The target was a peroxiredoxin from Sphingomonas. Its site was a mostly helical surface, where alanine and leucine side chains lay between charged residues.

Target sequence: MSVRGVIGLAIIVATADAERLHMALRLAASHAALGGRTRLLLDDVAVPAVQIGGALLESCFELGAEIILCQSGMAAVGLEAGALDGRLQFGGMVSFLAQLENDRLVVV

Starting minibinder, 71 residues: NMSESDRLAERLVDELERRLSGLKKDASKQEKAFKFAEVFVDFIEENPGLSREEVREIVRAAKEAARKYLQ

Computed backbone of the complex, before any changes:
Amino acid sequence: MSVRGVIGLAIIVATADAERLHMALRLAASHAALGGRTRLLLDDVAVPAVQIGGALLESCFELGAEIILCQSGMAAVGLEAGALDGRLQFGGMVSFLAQLENDRLVVV
Amino acid sequence: NMSESDRLAERLVDELERRLSGLKKDASKQEKAFKFAEVFVDFIEENPGLSREEVREIVRAAKEAARKYLQ
């Protein structure tokens, strides 16, 4: 449930850069803390960075943000994850955009 | 005797009270929510070594404080 007046946010992470991933997670955690509908897609190149994780990623999960791994990156995720967090979702760009509704869309 | 997660949660609540007390008395619910989210994220980033359990407790404390301050 979003807080009244908070437009949903959809974030696409299109980079492998750890600093930009950190900023994307900060944005997601911030928006989720506002009570807004928050979804973040890790594109193929960003998928391995899910293991960087840390407190911001954990905060996203606890605040109800949806963290989605691009399905085409499954092999890369399997090689790097060791054990993936069960709260992660799997999808792709088409399914991500199909659920956009009237969310604000940001590419990081 | 308090656990480290309990101390962290208490520090978050103290920081929320301090930062939110600086808002005008007629601040909107949205202005309070924005300040709340800002303080929460700053706190998480200032404590980068938090464990999963510590984050869980801090989020629980933040949610309880949110109900109090965002009424």
């Amino acid at each position: 449930m979003s807080v009244r007046g908070v437009i949903g946010l959809a974030i696409i992470v299109a980079t492998a850069d750890a600093e930009r991933l950190h900023m994307a997670l900060r944005l997601a955690a911030s928006h989720a803390a506002l009570g807004g509908r928050t979804r973040l897609l890790l594109d193929d190149v960003a998928v391995p960075a899910v293991q960087i994780g840390g407190a911001l990623l954990e905060s996203c999960f606890e605040l109800g943000a949806e963290i989605i791994l691009c399905q085409s990156g499954m092999a890369a995720v399997g090689l790097e994850a060791g054990a993936l967090d069960g709260r992660l979702q799997f999808g792709g760009m088409v399914s991500f955009l199909a659920q956009l509704e009237n969310d604000r869309l940001v590419v990081v | 005797n308090m656990s480290e997660s309990d101390r962290l949660a208490e520090r978050l609540v103290d920081e929320l009270e301090r930062r939110l007390s600086g808002l005008k008395k007629d601040a909107s619910k949205q202005e309070k929510a924005f300040k709340f989210a800002e303080v929460f994220v700053d706190f998480i980033e200032e404590n980068p070594g938090l464990s999963r359990e510590e984050v869980r407790e801090i989020v629980r404390a933040a949610k309880e404080a949110a109900r109090k301050y965002l009424q």

All structures and binding effects described here came from computation, not measurement.

The binder initially used its second and third helices. Its Ala37, Phe40, Val41, Ile44, Val55 and Val59 supplied packing, while its Glu45, Arg52 and Arg56 formed salt bridges with the target's Arg26, Glu58 and Glu62, respectively. Each candidate was made by replacing binder residues in the incumbent, the best design so far, and was compared with it.

With methionine in place of Ala37, the binder was predicted to bind more loosely. The alanine had rested against the target's Ala33 and Leu34, where a long side chain may have lacked room, and the candidate could not be placed reliably.

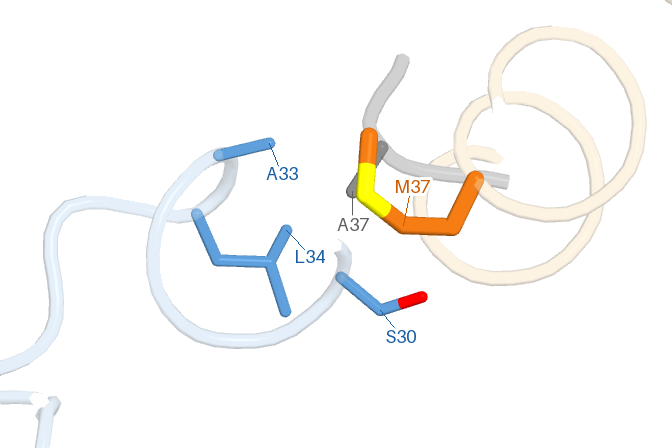
Methionine (new, orange) in place of Ala37 (old, gray), with the target's Ser30, Ala33 and Leu34 (blue). Only one of the repeated predictions is pictured each time, with dashes for its possible hydrogen bonds; a bond that most other predictions lack is treated as absent in the text.

With methionine in place of Ala37 and arginine in place of Glu45, the binder was expected to bind less tightly. Its position was again uncertain. Glu45 had hydrogen-bonded to the target's His22 and paired with its Arg26, which an arginine would probably repel, although methionine alone had already been unfavorable.

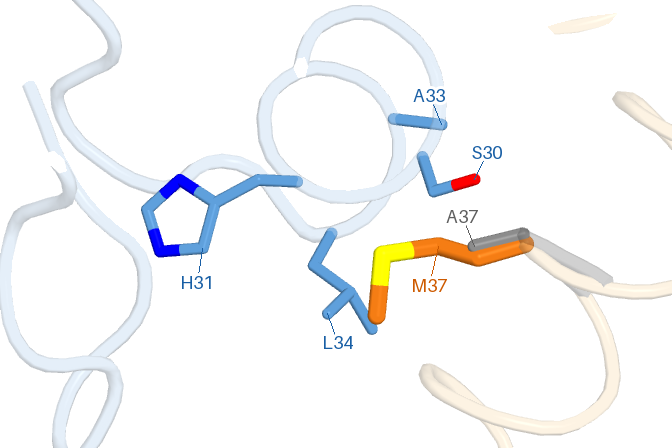
Methionine in place of Ala37, overlaid on the earlier pose, near the target's Ser30, Ala33 and Leu34.

When a candidate carried arginine in place of Gln30, isoleucine in place of Phe36, lysine in place of Arg52 and tryptophan in place of Val59, the predicted interaction suffered. No dependable pose emerged. Positions 30 and 36 had made no lasting contact, and lysine kept the charge facing the target's Glu58, so one suspect was the bulky tryptophan, where valine had fitted against the target's Glu62 and Leu63.

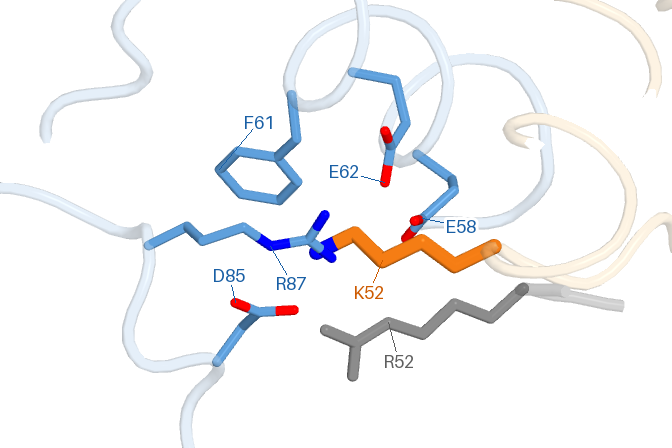
Lysine in place of Arg52, overlaid on the earlier pose, near the target's Glu58, Asp85 and Arg87.

Histidine in place of Ala33, leucine in place of Phe34, glutamate in place of Leu50 and glutamate in place of Arg56 were predicted to make a looser binder. The docking became uncertain. Positions 33 and 34 had only grazed the target's Leu34, but Leu50 had packed on its Ala55, and the reversal at 56 plausibly turned attraction to its Glu62 into repulsion.

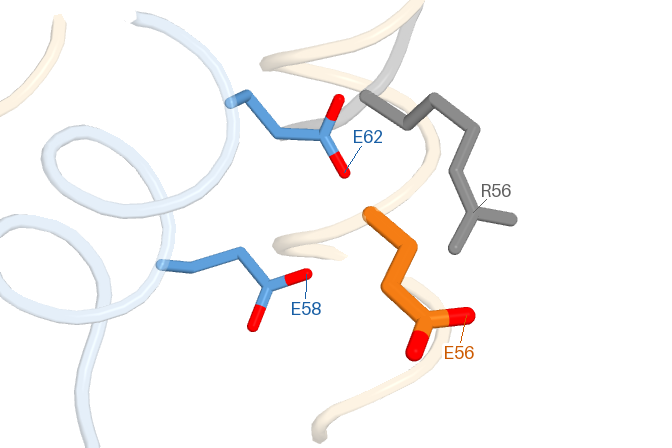
Glutamate in place of Arg56, with the target's Glu58 and Glu62.

Were the binder to take on arginine in place of Gln30 and isoleucine in place of Phe34, the predicted result would be improved binding. The contacts offered little explanation: arginine merely brushed the target's Val6, and isoleucine touched its Leu34 as lightly as phenylalanine had. This candidate became the incumbent.

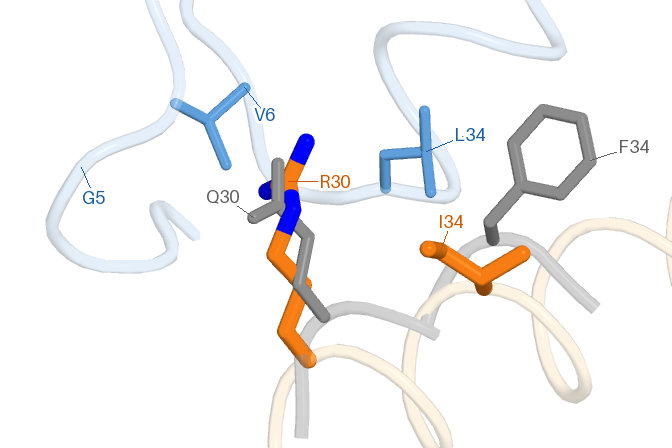
Arginine in place of Gln30 and isoleucine in place of Phe34, with the target's Gly5, Val6 and Leu34.

The predicted effect of phenylalanine in place of Ala62 was much stronger binding. From the third helix, alanine had made no steady contact, whereas the ring reached the target's Ala33 and Leu63, apparently covering unused hydrophobic surface. The binder's Leu50 also regained its packing on the target's Ala55. The replacement was carried forward.

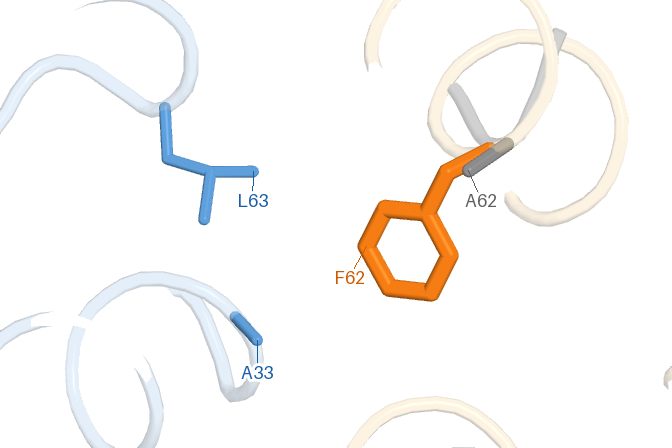
Phenylalanine in place of Ala62, with the target's Ala33 and Leu63.

After receiving tyrosine in place of Arg30, leucine in place of Arg52, alanine in place of Val55 and serine in place of Lys63, the binder was predicted to bind far more loosely. It had no reliable pose. Leucine could not supply Arg52's salt bridges to the target's Glu58 and Asp85, alanine offered less packing against its Ala55, Glu58 and Ser59, and serine was probably too short to reach its Glu62 backbone as lysine had.

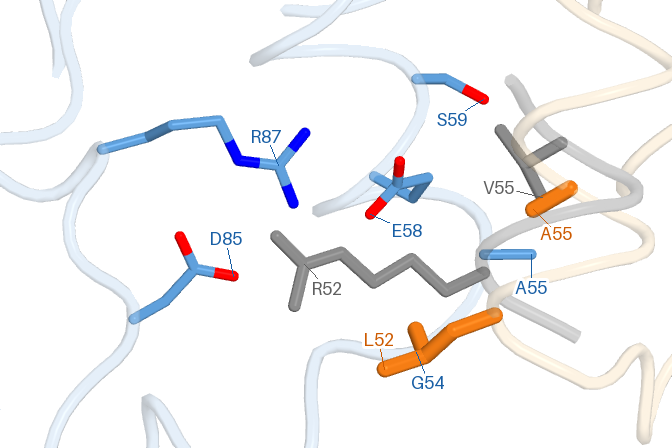
Leucine in place of Arg52 and alanine in place of Val55, with the target's Ala55, Glu58, Ser59 and Asp85.

With alanine in place of Val41, arginine in place of Ile44, alanine in place of Pro48 and histidine in place of Leu50, the binder was expected to bind far less tightly. Its placement was unresolved. Val41 had packed on the target's Ser30, and Ile44 on its Ala55 and Leu56, so shrinking one and charging the other may have undermined the second helix's grip.

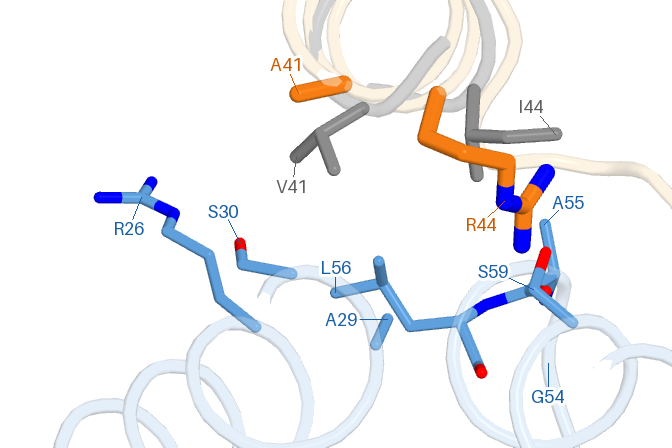
Arginine in place of Ile44 and alanine in place of Val41, overlaid on the earlier pose, near the target's Ser30, Ala55 and Leu56.

Given phenylalanine in place of Val41, tyrosine in place of Glu45, valine in place of Pro48 and asparagine in place of Val55, the modelled interaction suffered badly. No convincing complex formed. Possible causes included crowding at the target's Ser30, losing the acidic partner of its Arg26, and setting a polar amide where valine had packed on its Ala55.

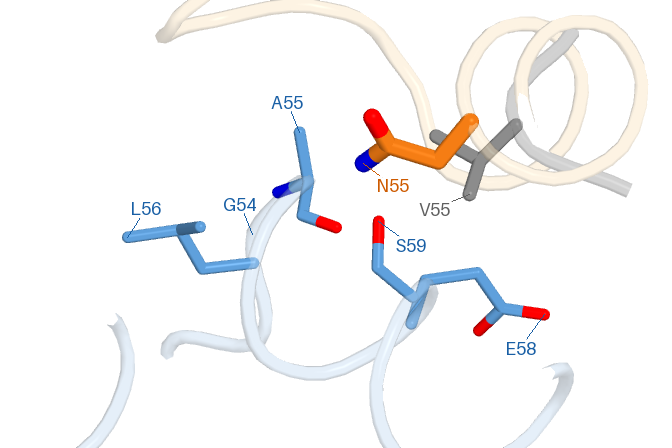
Asparagine in place of Val55, overlaid on the earlier pose, near the target's Ala55, Glu58 and Ser59.

Tryptophan in place of Phe40 was predicted to make a far looser binder. The new ring still packed on the target's Ser59 and Leu63, and even hydrogen-bonded to the serine. However, the binder's Leu50, Val55 and Val59 lost their packing on the target's Ala55, Ser59 and Leu63, respectively. The larger ring seemed to wedge the surfaces apart, a reminder to check the neighbors whenever a side chain gains a bond.

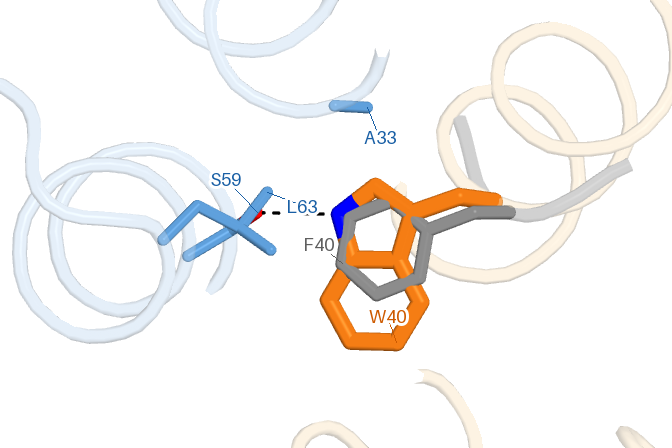
Tryptophan in place of Phe40, with the target's Ala33, Ser59 and Leu63.

Were the binder to adopt phenylalanine in place of Leu12 and leucine in place of Ala33, the predicted result would be a loss of binding. The contacts did not explain it: the new leucine packed on the target's Leu34, and the binder's Val41 gained contact with the target's Arg26. Position 12, in the first helix, had no steady target contact either way, so any effect there was presumably indirect.

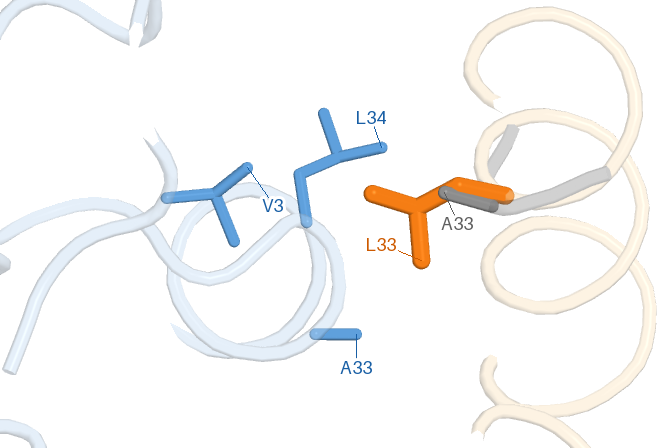
Leucine in place of Ala33, with the target's Val3, Ala33 and Leu34.

With tyrosine in place of Phe40, arginine in place of Glu45, lysine in place of Arg52 and arginine in place of Val59, the computed effect was much weaker binding. The pose was uncertain. A hydroxyl and a charge had entered positions that packed on the target's Leu63, and another positive charge now stood where its Arg26 had found a partner. Any of these could have contributed.

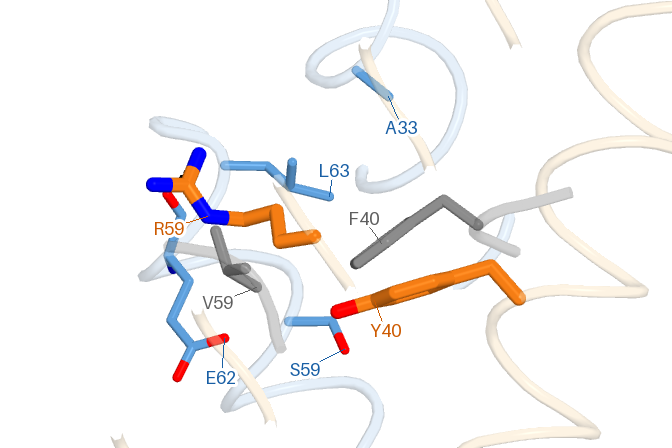
Arginine in place of Val59 and tyrosine in place of Phe40, with the target's Ser59, Glu62 and Leu63.

With glutamine in place of Arg30 and valine in place of Ile44, the binder was predicted to bind about as before. Valine preserved the packing on the target's Ala55 and Leu56, and glutamine gave up only a glancing touch on its Gly5, suggesting that Arg30 mattered little. The incumbent stayed.

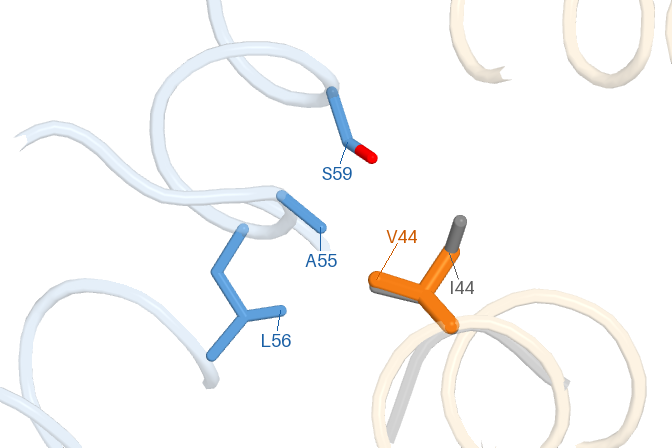
Valine in place of Ile44, with the target's Ala55, Leu56 and Ser59.

With leucine in place of Ala33, threonine in place of Val39, alanine in place of Leu50 and arginine in place of Lys63, the binder was expected to bind more tightly. Leucine again packed on the target's Leu34, and arginine kept the hydrogen bond to its Glu62 backbone, though not the packing on its Leu63. Threonine made no steady contact, and alanine only skimmed the target's Ala55, while the binder's Ile44 gained packing on the target's Ser59. No single replacement could be credited, and all four entered the new incumbent.

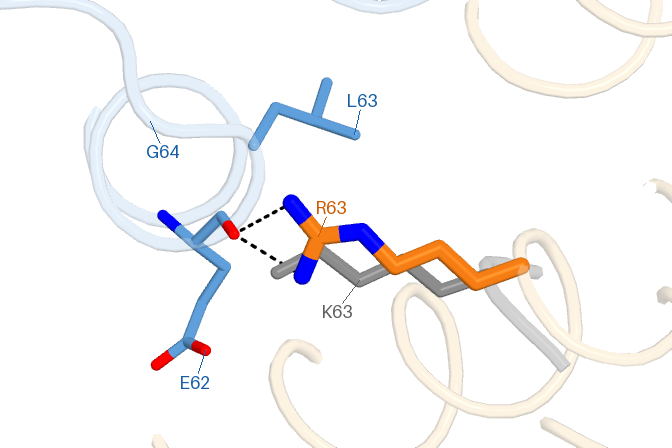
Arginine in place of Lys63, with the target's Glu62, Leu63 and Gly64.

With glutamine in place of Arg56 and isoleucine in place of Phe62, the predicted interaction suffered. The salt bridge to the target's Glu62 became a hydrogen bond, and isoleucine lost the ring's contacts with its Ala33 and Leu63. The binder's Ile44 and Val59 also slipped off the target's Ser59 and Leu63, respectively.

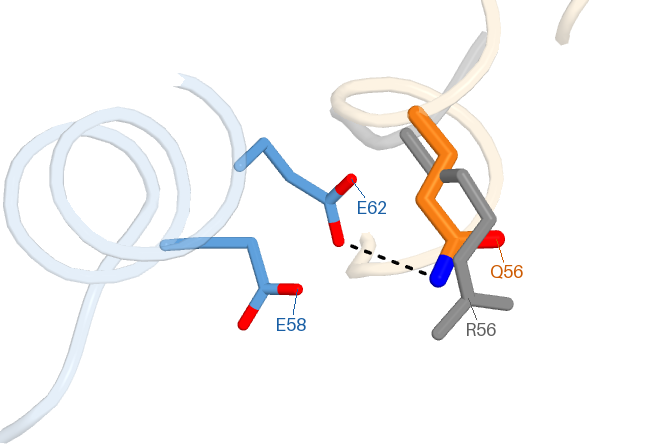
Glutamine in place of Arg56, with the target's Glu58 and Glu62.

Lysine in place of Arg56 was expected to make the binder neither tighter nor looser. It still packed on the target's Glu62 but formed no salt bridge, suggesting that the bridge was dispensable, at least with a positive charge retained. The incumbent stayed.

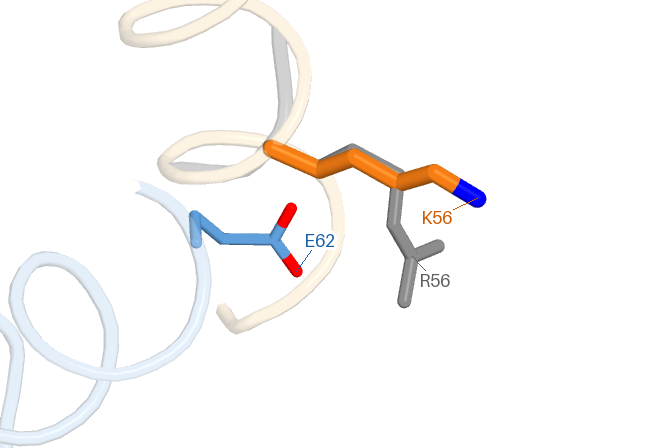
Lysine in place of Arg56, with the target's Glu62.

The best design overall carried Arg30, Leu33, Ile34, Thr39, Ala50, Phe62 and Arg63. It had a confidently modelled interface and was predicted to bind far better than the starting design.

Final sequence: NMSESDRLAERLVDELERRLSGLKKDASKREKLIKFAETFVDFIEENPGASREEVREIVRAFREAARKYLQ

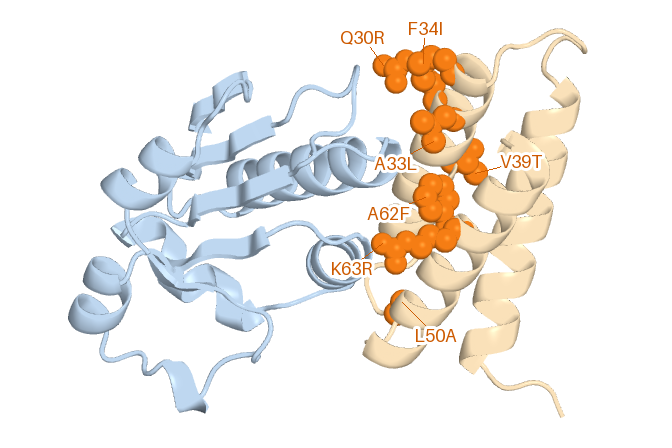
The final complex, with the target pale blue, the binder pale orange and the replaced side chains as orange spheres.

The predictions favored hydrophobic side chains of closely matched size. On the binder, that meant alanine at 37, phenylalanine at 40, isoleucine or valine at 44, and valine at 41, 55 and 59. The clearest gain came from phenylalanine at 62, covering the target's Ala33 and Leu63.

Around this packing, they favored complementary charges: binder Glu45 facing the target's His22 and Arg26, binder Arg52 facing its Glu58 and Asp85, and arginine or lysine at 56 facing its Glu62. Either basic residue at 63 could reach that glutamate's backbone. They disfavored methionine at 37 and tryptophan at 40, each tested alone. Reversed charges and polar groups at the central packing positions also looked best avoided, though that evidence came only from combined replacements.